Client: The target is a DUF192 domain-containing protein from Marinobacter, with this sequence: MSSPVHHPRIIVASLLLTLAGCVHSNELSFESETACLMNDVQSIAIDIEVARSSEQRQQGLMGRTTLGKTDGMLFVYKDKRPPSHTFWMRNTLIPLDIAFIDSSGTIRAINTMEPCSNDVLRCPTYPAGASFTLALEMNKGYFAQNGFAVGHRFALNDICQ

The starting design is a nanobody: QVQLVESGGGLVQPGGSLRLSCAASGFNFRRYALGWFRQDPGKEREFVAALQWLLGLEAYADSVKGRFTISRDNAKNTLYLQMNNPKPEDTAVYYCARNRTWLLSEAAEKYAYWGQGTQVTVSS

How does it sit on the target?

Consultant: All the structures and binding effects here are computed, and none is measured. Numbering runs sequentially along each chain, without an antibody scheme.

CDR1 faces an acidic stretch: binder R30 forms salt bridges with target E31 and E33, binder R31 also pairs with target E33, and binder Y32 hydrogen-bonds to target D158. In CDR2, binder W53 rests against target E31, while binder L54, L55 and L57 cover a surface that includes target V50, V76 and L156. From CDR3, binder W102 lies against target G105, L134, F154, A155 and L156. Each variant is compared with the parent sequence, meaning the best design so far.

Client: Is the nanobody a worse binder after R30->T?

Consultant: Yes, it is predicted to bind worse. The arginine pairs with target E31 and E33 and hydrogen-bonds to the backbone of target S32. Threonine, short and uncharged, makes no lasting contact, which probably explains the loss. R30 stays.

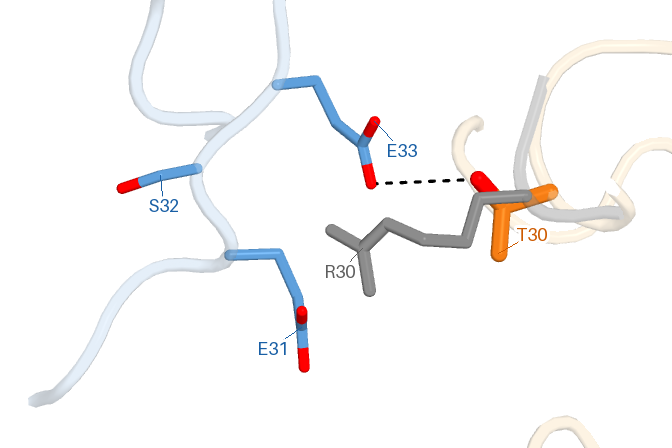
R30->T beside target E31, S32 and E33, with the old side chain gray, the new one orange and target residues blue. Throughout, dashed lines are the polar contacts of just the one model drawn; the text counts only contacts that most of the models share.

Client: What is the effect of L57->W on binding?

Consultant: Negligible, by prediction. Leucine touches target V76 and K78. Tryptophan keeps V76, trades K78 for target L134 and hydrogen-bonds to the backbone of target Y77, while binder R31 loses its packing against target D158. The gains and losses may cancel, and the parent sequence is unchanged.

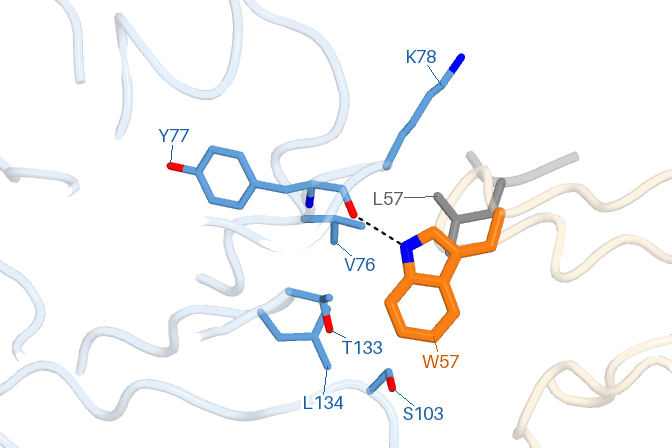
L57->W near target V76, Y77, K78 and L134.

Client: What does F27->E do to affinity?

Consultant: It raises the predicted affinity, though the contacts don't explain why. Either side chain at this CDR1 position only grazes target D158. Elsewhere, binder R30 loses its salt bridge to target E33, binder R31 loses a hydrogen bond to the backbone of target N157, and the binder's framework R72 comes near the like-charged target R52. E27 is carried forward.

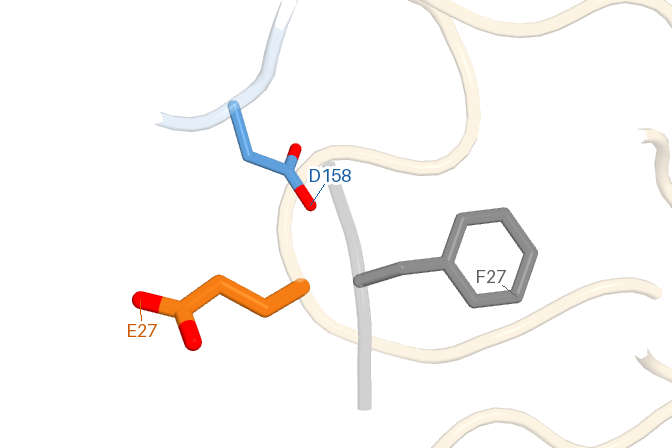
F27->E beside target D158.

Client: Do Y32->N and L55->W together strengthen the binder's hold?

Consultant: No, predicted binding gets far weaker. In the parent sequence, Y32 hydrogen-bonds to target D158 and leans on it, while binder L55 nestles against target V76, L134 and L156. The variant cannot be placed reliably on the target, and this pair alone doesn't show which substitution is responsible. Neither is kept.

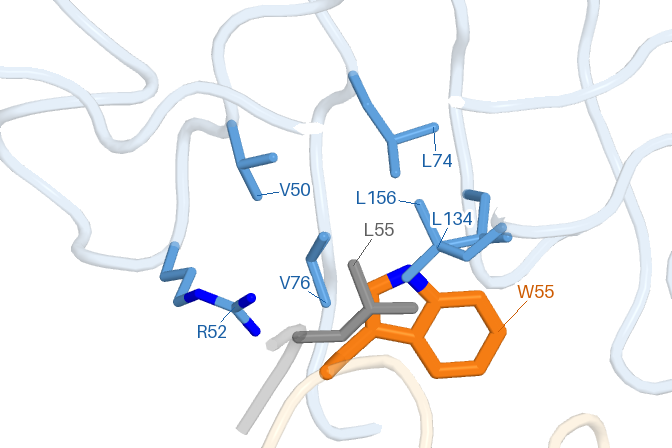
L55->W, one of the paired substitutions, among target V50, V76, L134 and L156.

Client: Could L55->W alone cost the binder some grip?

Consultant: Yes, the modelled grip loosens greatly. Even with binder Y32 intact, no dependable binding arrangement emerges, so this substitution is enough to do the damage. Tryptophan is hydrophobic, but its double ring is probably too bulky for the space leucine fills. L55 stays.

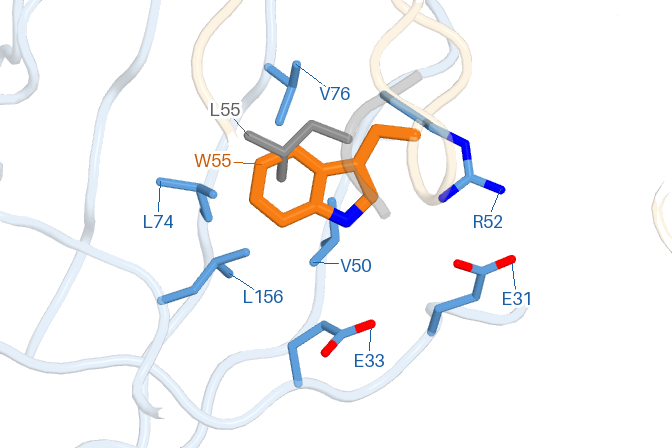
L55->W with target V50, L74, V76 and L156.

Client: Does the L55->Y variant bind more tightly than the parent sequence?

Consultant: No, it is expected to bind far less tightly, and it is dropped. Its position on the target is again uncertain. Tyrosine's long, flat ring and polar hydroxyl seem a poor substitute for a compact, branched side chain against target V76, L134 and L156.

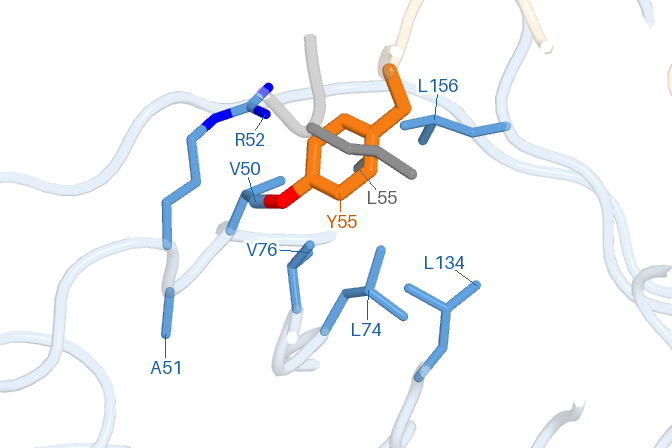
L55->Y among target L74, V76, L134 and L156.

Client: Does W102->Y make it a worse binder?

Consultant: Yes, far worse in the prediction. Tryptophan spans target G105, L134, F154, A155 and L156, whereas the tyrosine variant has no trustworthy placement. A smaller ring with a hydroxyl presumably cannot cover this broad, nonpolar patch as well. The binder keeps W102.

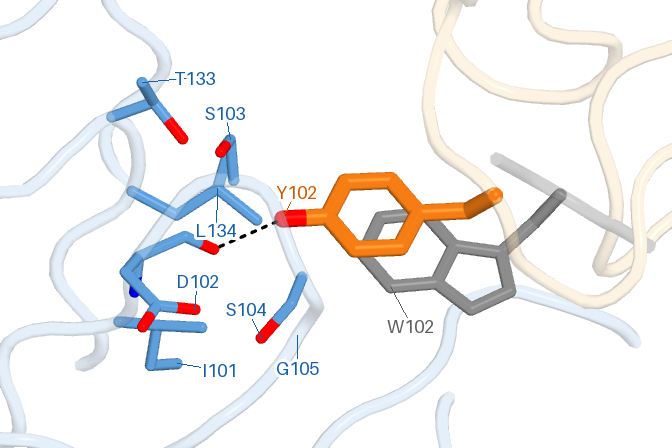
W102->Y near target S103, S104, G105 and L134.

Client: Sum up the binding consequence of L54->G.

Consultant: A steep predicted decline. Glycine preserves the backbone hydrogen bond to target R52 but gives up leucine's packing against target E31, E33, V50 and L156. Binder Y32 also loses target D158, and binder L55 loses target L134, although binder R30 regains its salt bridge to target E33. Removing the side chain likely leaves a gap and makes the loop floppier. L54 stays.

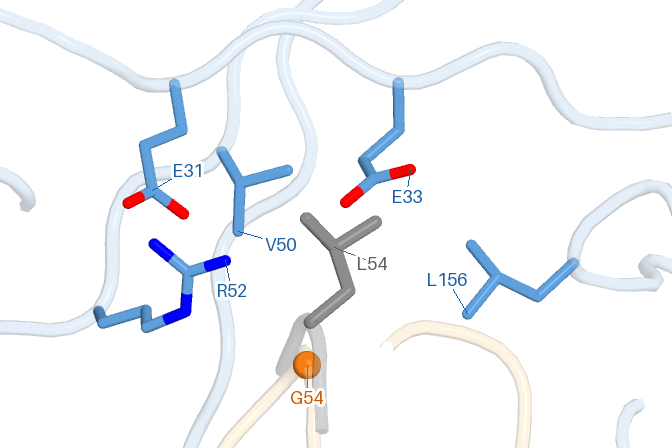
L54->G with target E31, E33, V50, R52 and L156.

Client: What happens to affinity with L55->D?

Consultant: Computed affinity falls sharply, so the variant is set aside. No reliable complex emerges to supply new contacts. Aspartate would put a charge against target V76, L134 and L156, and shedding its water there is probably costly. Since aspartate is small, excess bulk is unlikely to be the only hazard at this position.

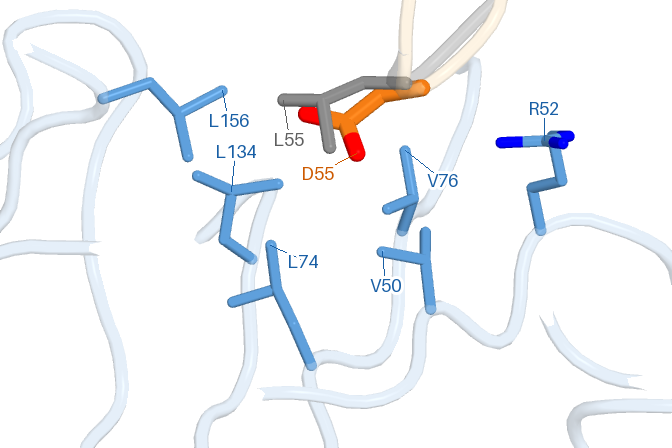
L55->D laid onto the earlier design's pose, near target V76, L134 and L156.

Client: Does R31->I strengthen how the binder holds on?

Consultant: Yes, it strengthens predicted binding. Arginine's salt bridge to target E33 and its contacts with target T34 disappear. Isoleucine still rests against target E33, L156 and D158 and adds target N157, while binder L55 slips away from target L134. A compact hydrophobic side chain may suit the spot beside target L156 better than a long, charged one. I31 joins the parent sequence.

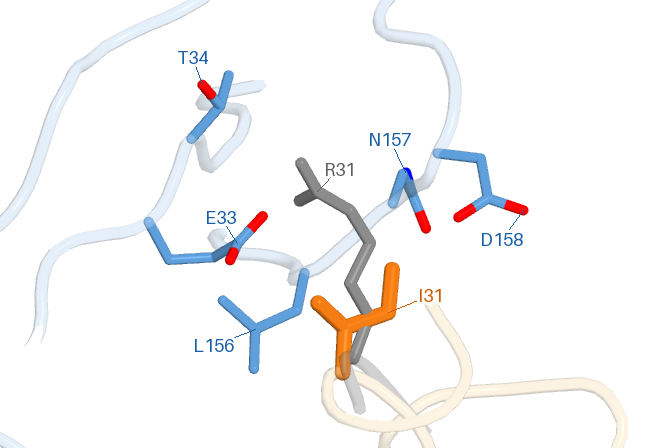
R31->I beside target E33, T34, L156, N157 and D158.

Client: Could N28->R with L57->W loosen the grip?

Consultant: No, the modelled grip tightens, and both are carried forward. In CDR1, asparagine hydrogen-bonds to target D158. The longer arginine forms a salt bridge with target E33 and hydrogen-bonds to the backbone of target T34, N157 and D158, much as binder R31 does in earlier designs. Binder W57 keeps leucine's contact with target V76 and adds target L134 and the backbone of target Y77. Binder L55 loses touch with target V50.

L57->W alone makes little difference in the starting design, but neither substitution is isolated in this parent sequence, so the credit belongs to the pair.

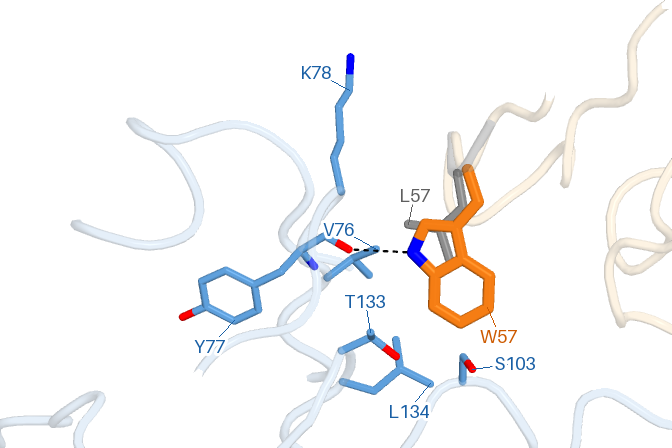
L57->W, one of the paired substitutions, with target V76, Y77 and L134.

Client: Does the G56->D variant bind more tightly than the parent sequence?

Consultant: No, about as tightly, by prediction. This CDR2 glycine only brushes target R52 and K78. Aspartate lies against K78 and forms a salt bridge with it, and binder W57 picks up target S103 and T133. The new charge pair may only repay the cost of displacing water. G56 stays.

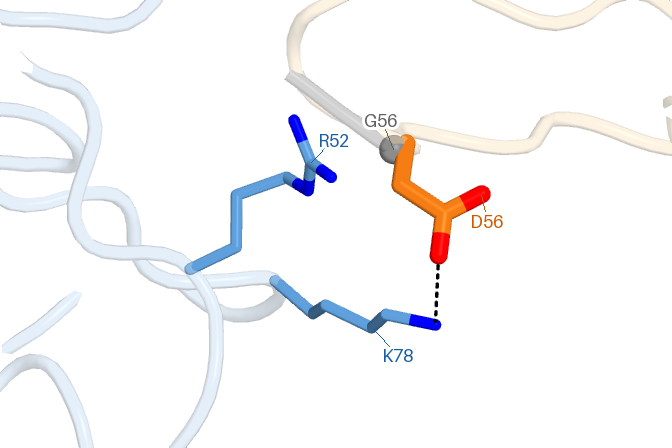
G56->D beside target R52 and K78.

Client: Is the binder worse after L55->E?

Consultant: Yes, it is predicted to bind far worse. Leucine touches target V76 and L156 in this parent sequence, while the glutamate variant has no convincing placement. Glutamate reaches farther than aspartate, but its charge appears just as unwelcome on this nonpolar surface. The binder keeps L55.

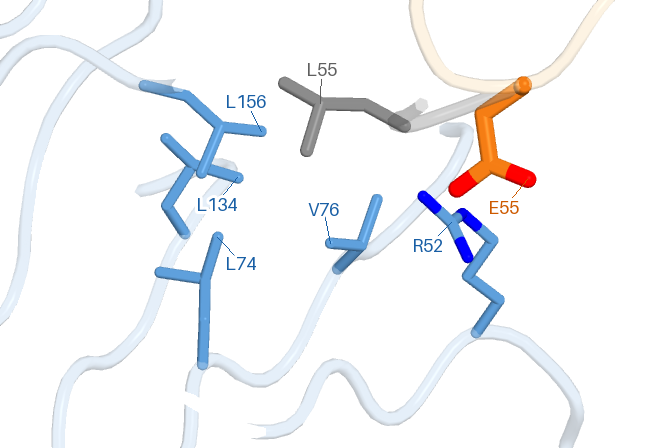
L55->E among target L74, V76, L134 and L156.

Client: Briefly, what is the consequence of L54->R with L103->Y?

Consultant: A large decline in computed binding. Binder R54 forms salt bridges with target E31 and E33 and retains the backbone hydrogen bond to target R52, but loses leucine's packing against target E31, V50 and L156. In CDR3, both leucine and tyrosine at 103 touch target S104, and elsewhere binder W57 gains target S103. Lost hydrophobic packing would fit the L54->G result, though the tyrosine's share cannot be separated. Neither is kept.

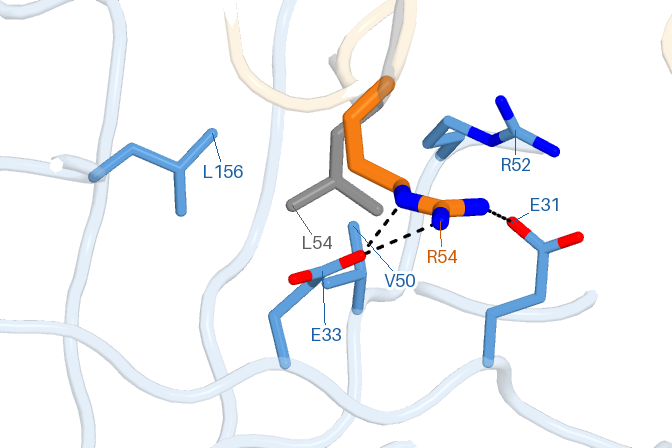
L54->R with target E31, E33, V50, R52 and L156.

Client: What does W102->I do to affinity?

Consultant: It greatly reduces predicted affinity. Tryptophan covers target G105, L134, F154, A155 and L156, but with isoleucine the binder's position is in doubt. Isoleucine is nonpolar and tyrosine is aromatic, yet neither serves here, which suggests that the patch needs the breadth of tryptophan's double ring. W102 stays.

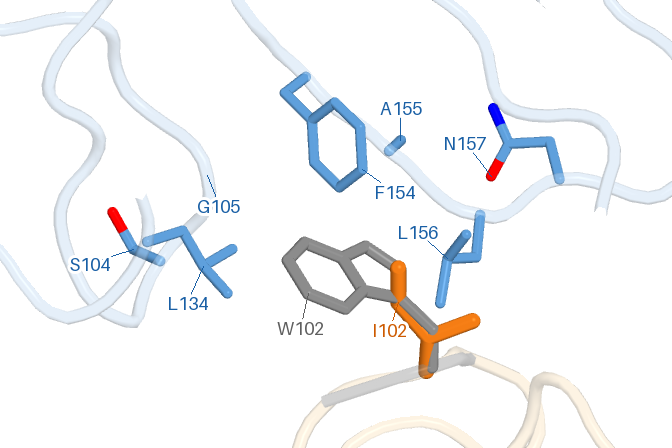
W102->I laid onto the earlier design's pose, near target G105, L134, F154, A155 and L156.

Client: Do I31->Y and W57->L together strengthen the hold on the target?

Consultant: No, predicted binding gets much weaker. Tyrosine keeps target L156 but loses isoleucine's contacts with target E33 and N157. Leucine keeps target V76 but gives up target L134 and the hydrogen bond to target Y77. Binder R28 also loses its salt bridge to target E33 and its bonds to target T34 and N157. New packing of binder R28 against target D158, and of binder L55 against target L74 and L134, does not compensate. The tyrosine may crowd the arginine, but either substitution could contribute, and both are dropped.

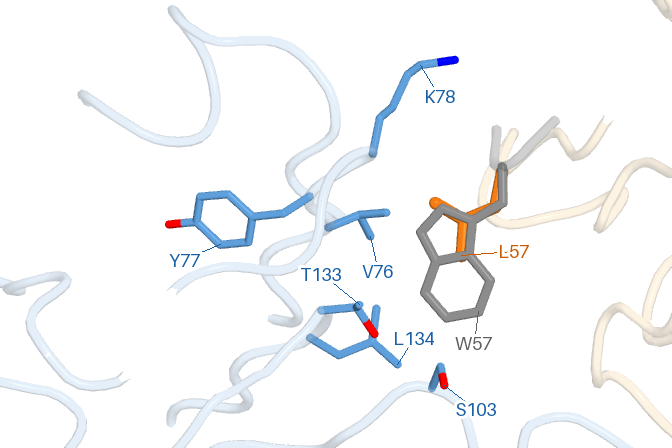
W57->L, one of the paired substitutions, near target V76, Y77, K78 and L134.

Client: Which design comes out best overall?

Consultant: The one carrying F27->E, N28->R, R31->I and L57->W. It is predicted to bind far better than the starting design, and its interface is modelled with confidence. Its sequence is: QVQLVESGGGLVQPGGSLRLSCAASGERFRIYALGWFRQDPGKEREFVAALQWLLGWEAYADSVKGRFTISRDNAKNTLYLQMNNPKPEDTAVYYCARNRTWLLSEAAEKYAYWGQGTQVTVSS

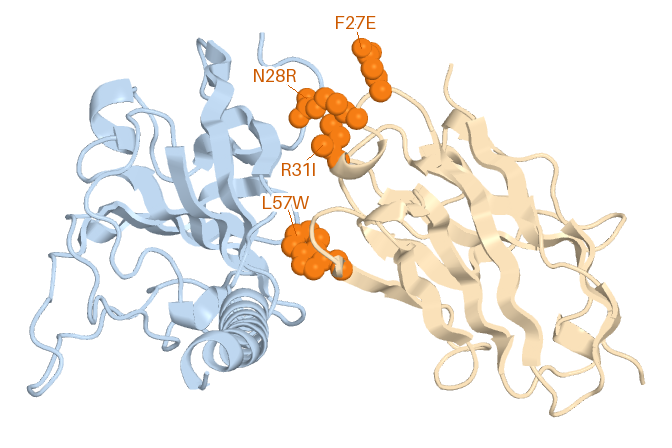
The whole final complex, with the target pale blue, the binder pale orange and the side chains that differ from the start as orange spheres.

Client: So what does this target want from a binder?

Consultant: The predictions favor a closely fitted hydrophobic core around target L156. That means leucine at binder 54 against target V50, leucine at binder 55 against target V76, and tryptophan at binder 102 across target L134, F154 and A155.

Around that core, they favor a compact isoleucine at binder 31 and, as a pair, arginine at binder 28 reaching target E33 and tryptophan at binder 57 reaching target Y77 and L134. Glutamate at binder 27 helps for no evident reason, and arginine at binder 30 does better than threonine in the starting design.

The predictions argue against aromatic or acidic side chains at binder 55, smaller ones at 102, and removing the side chain at 54. They also give little reason to chase salt bridges for their own sake: the one to target K78 brings no clear gain, and those from binder R54 do not rescue a variant that loses hydrophobic packing.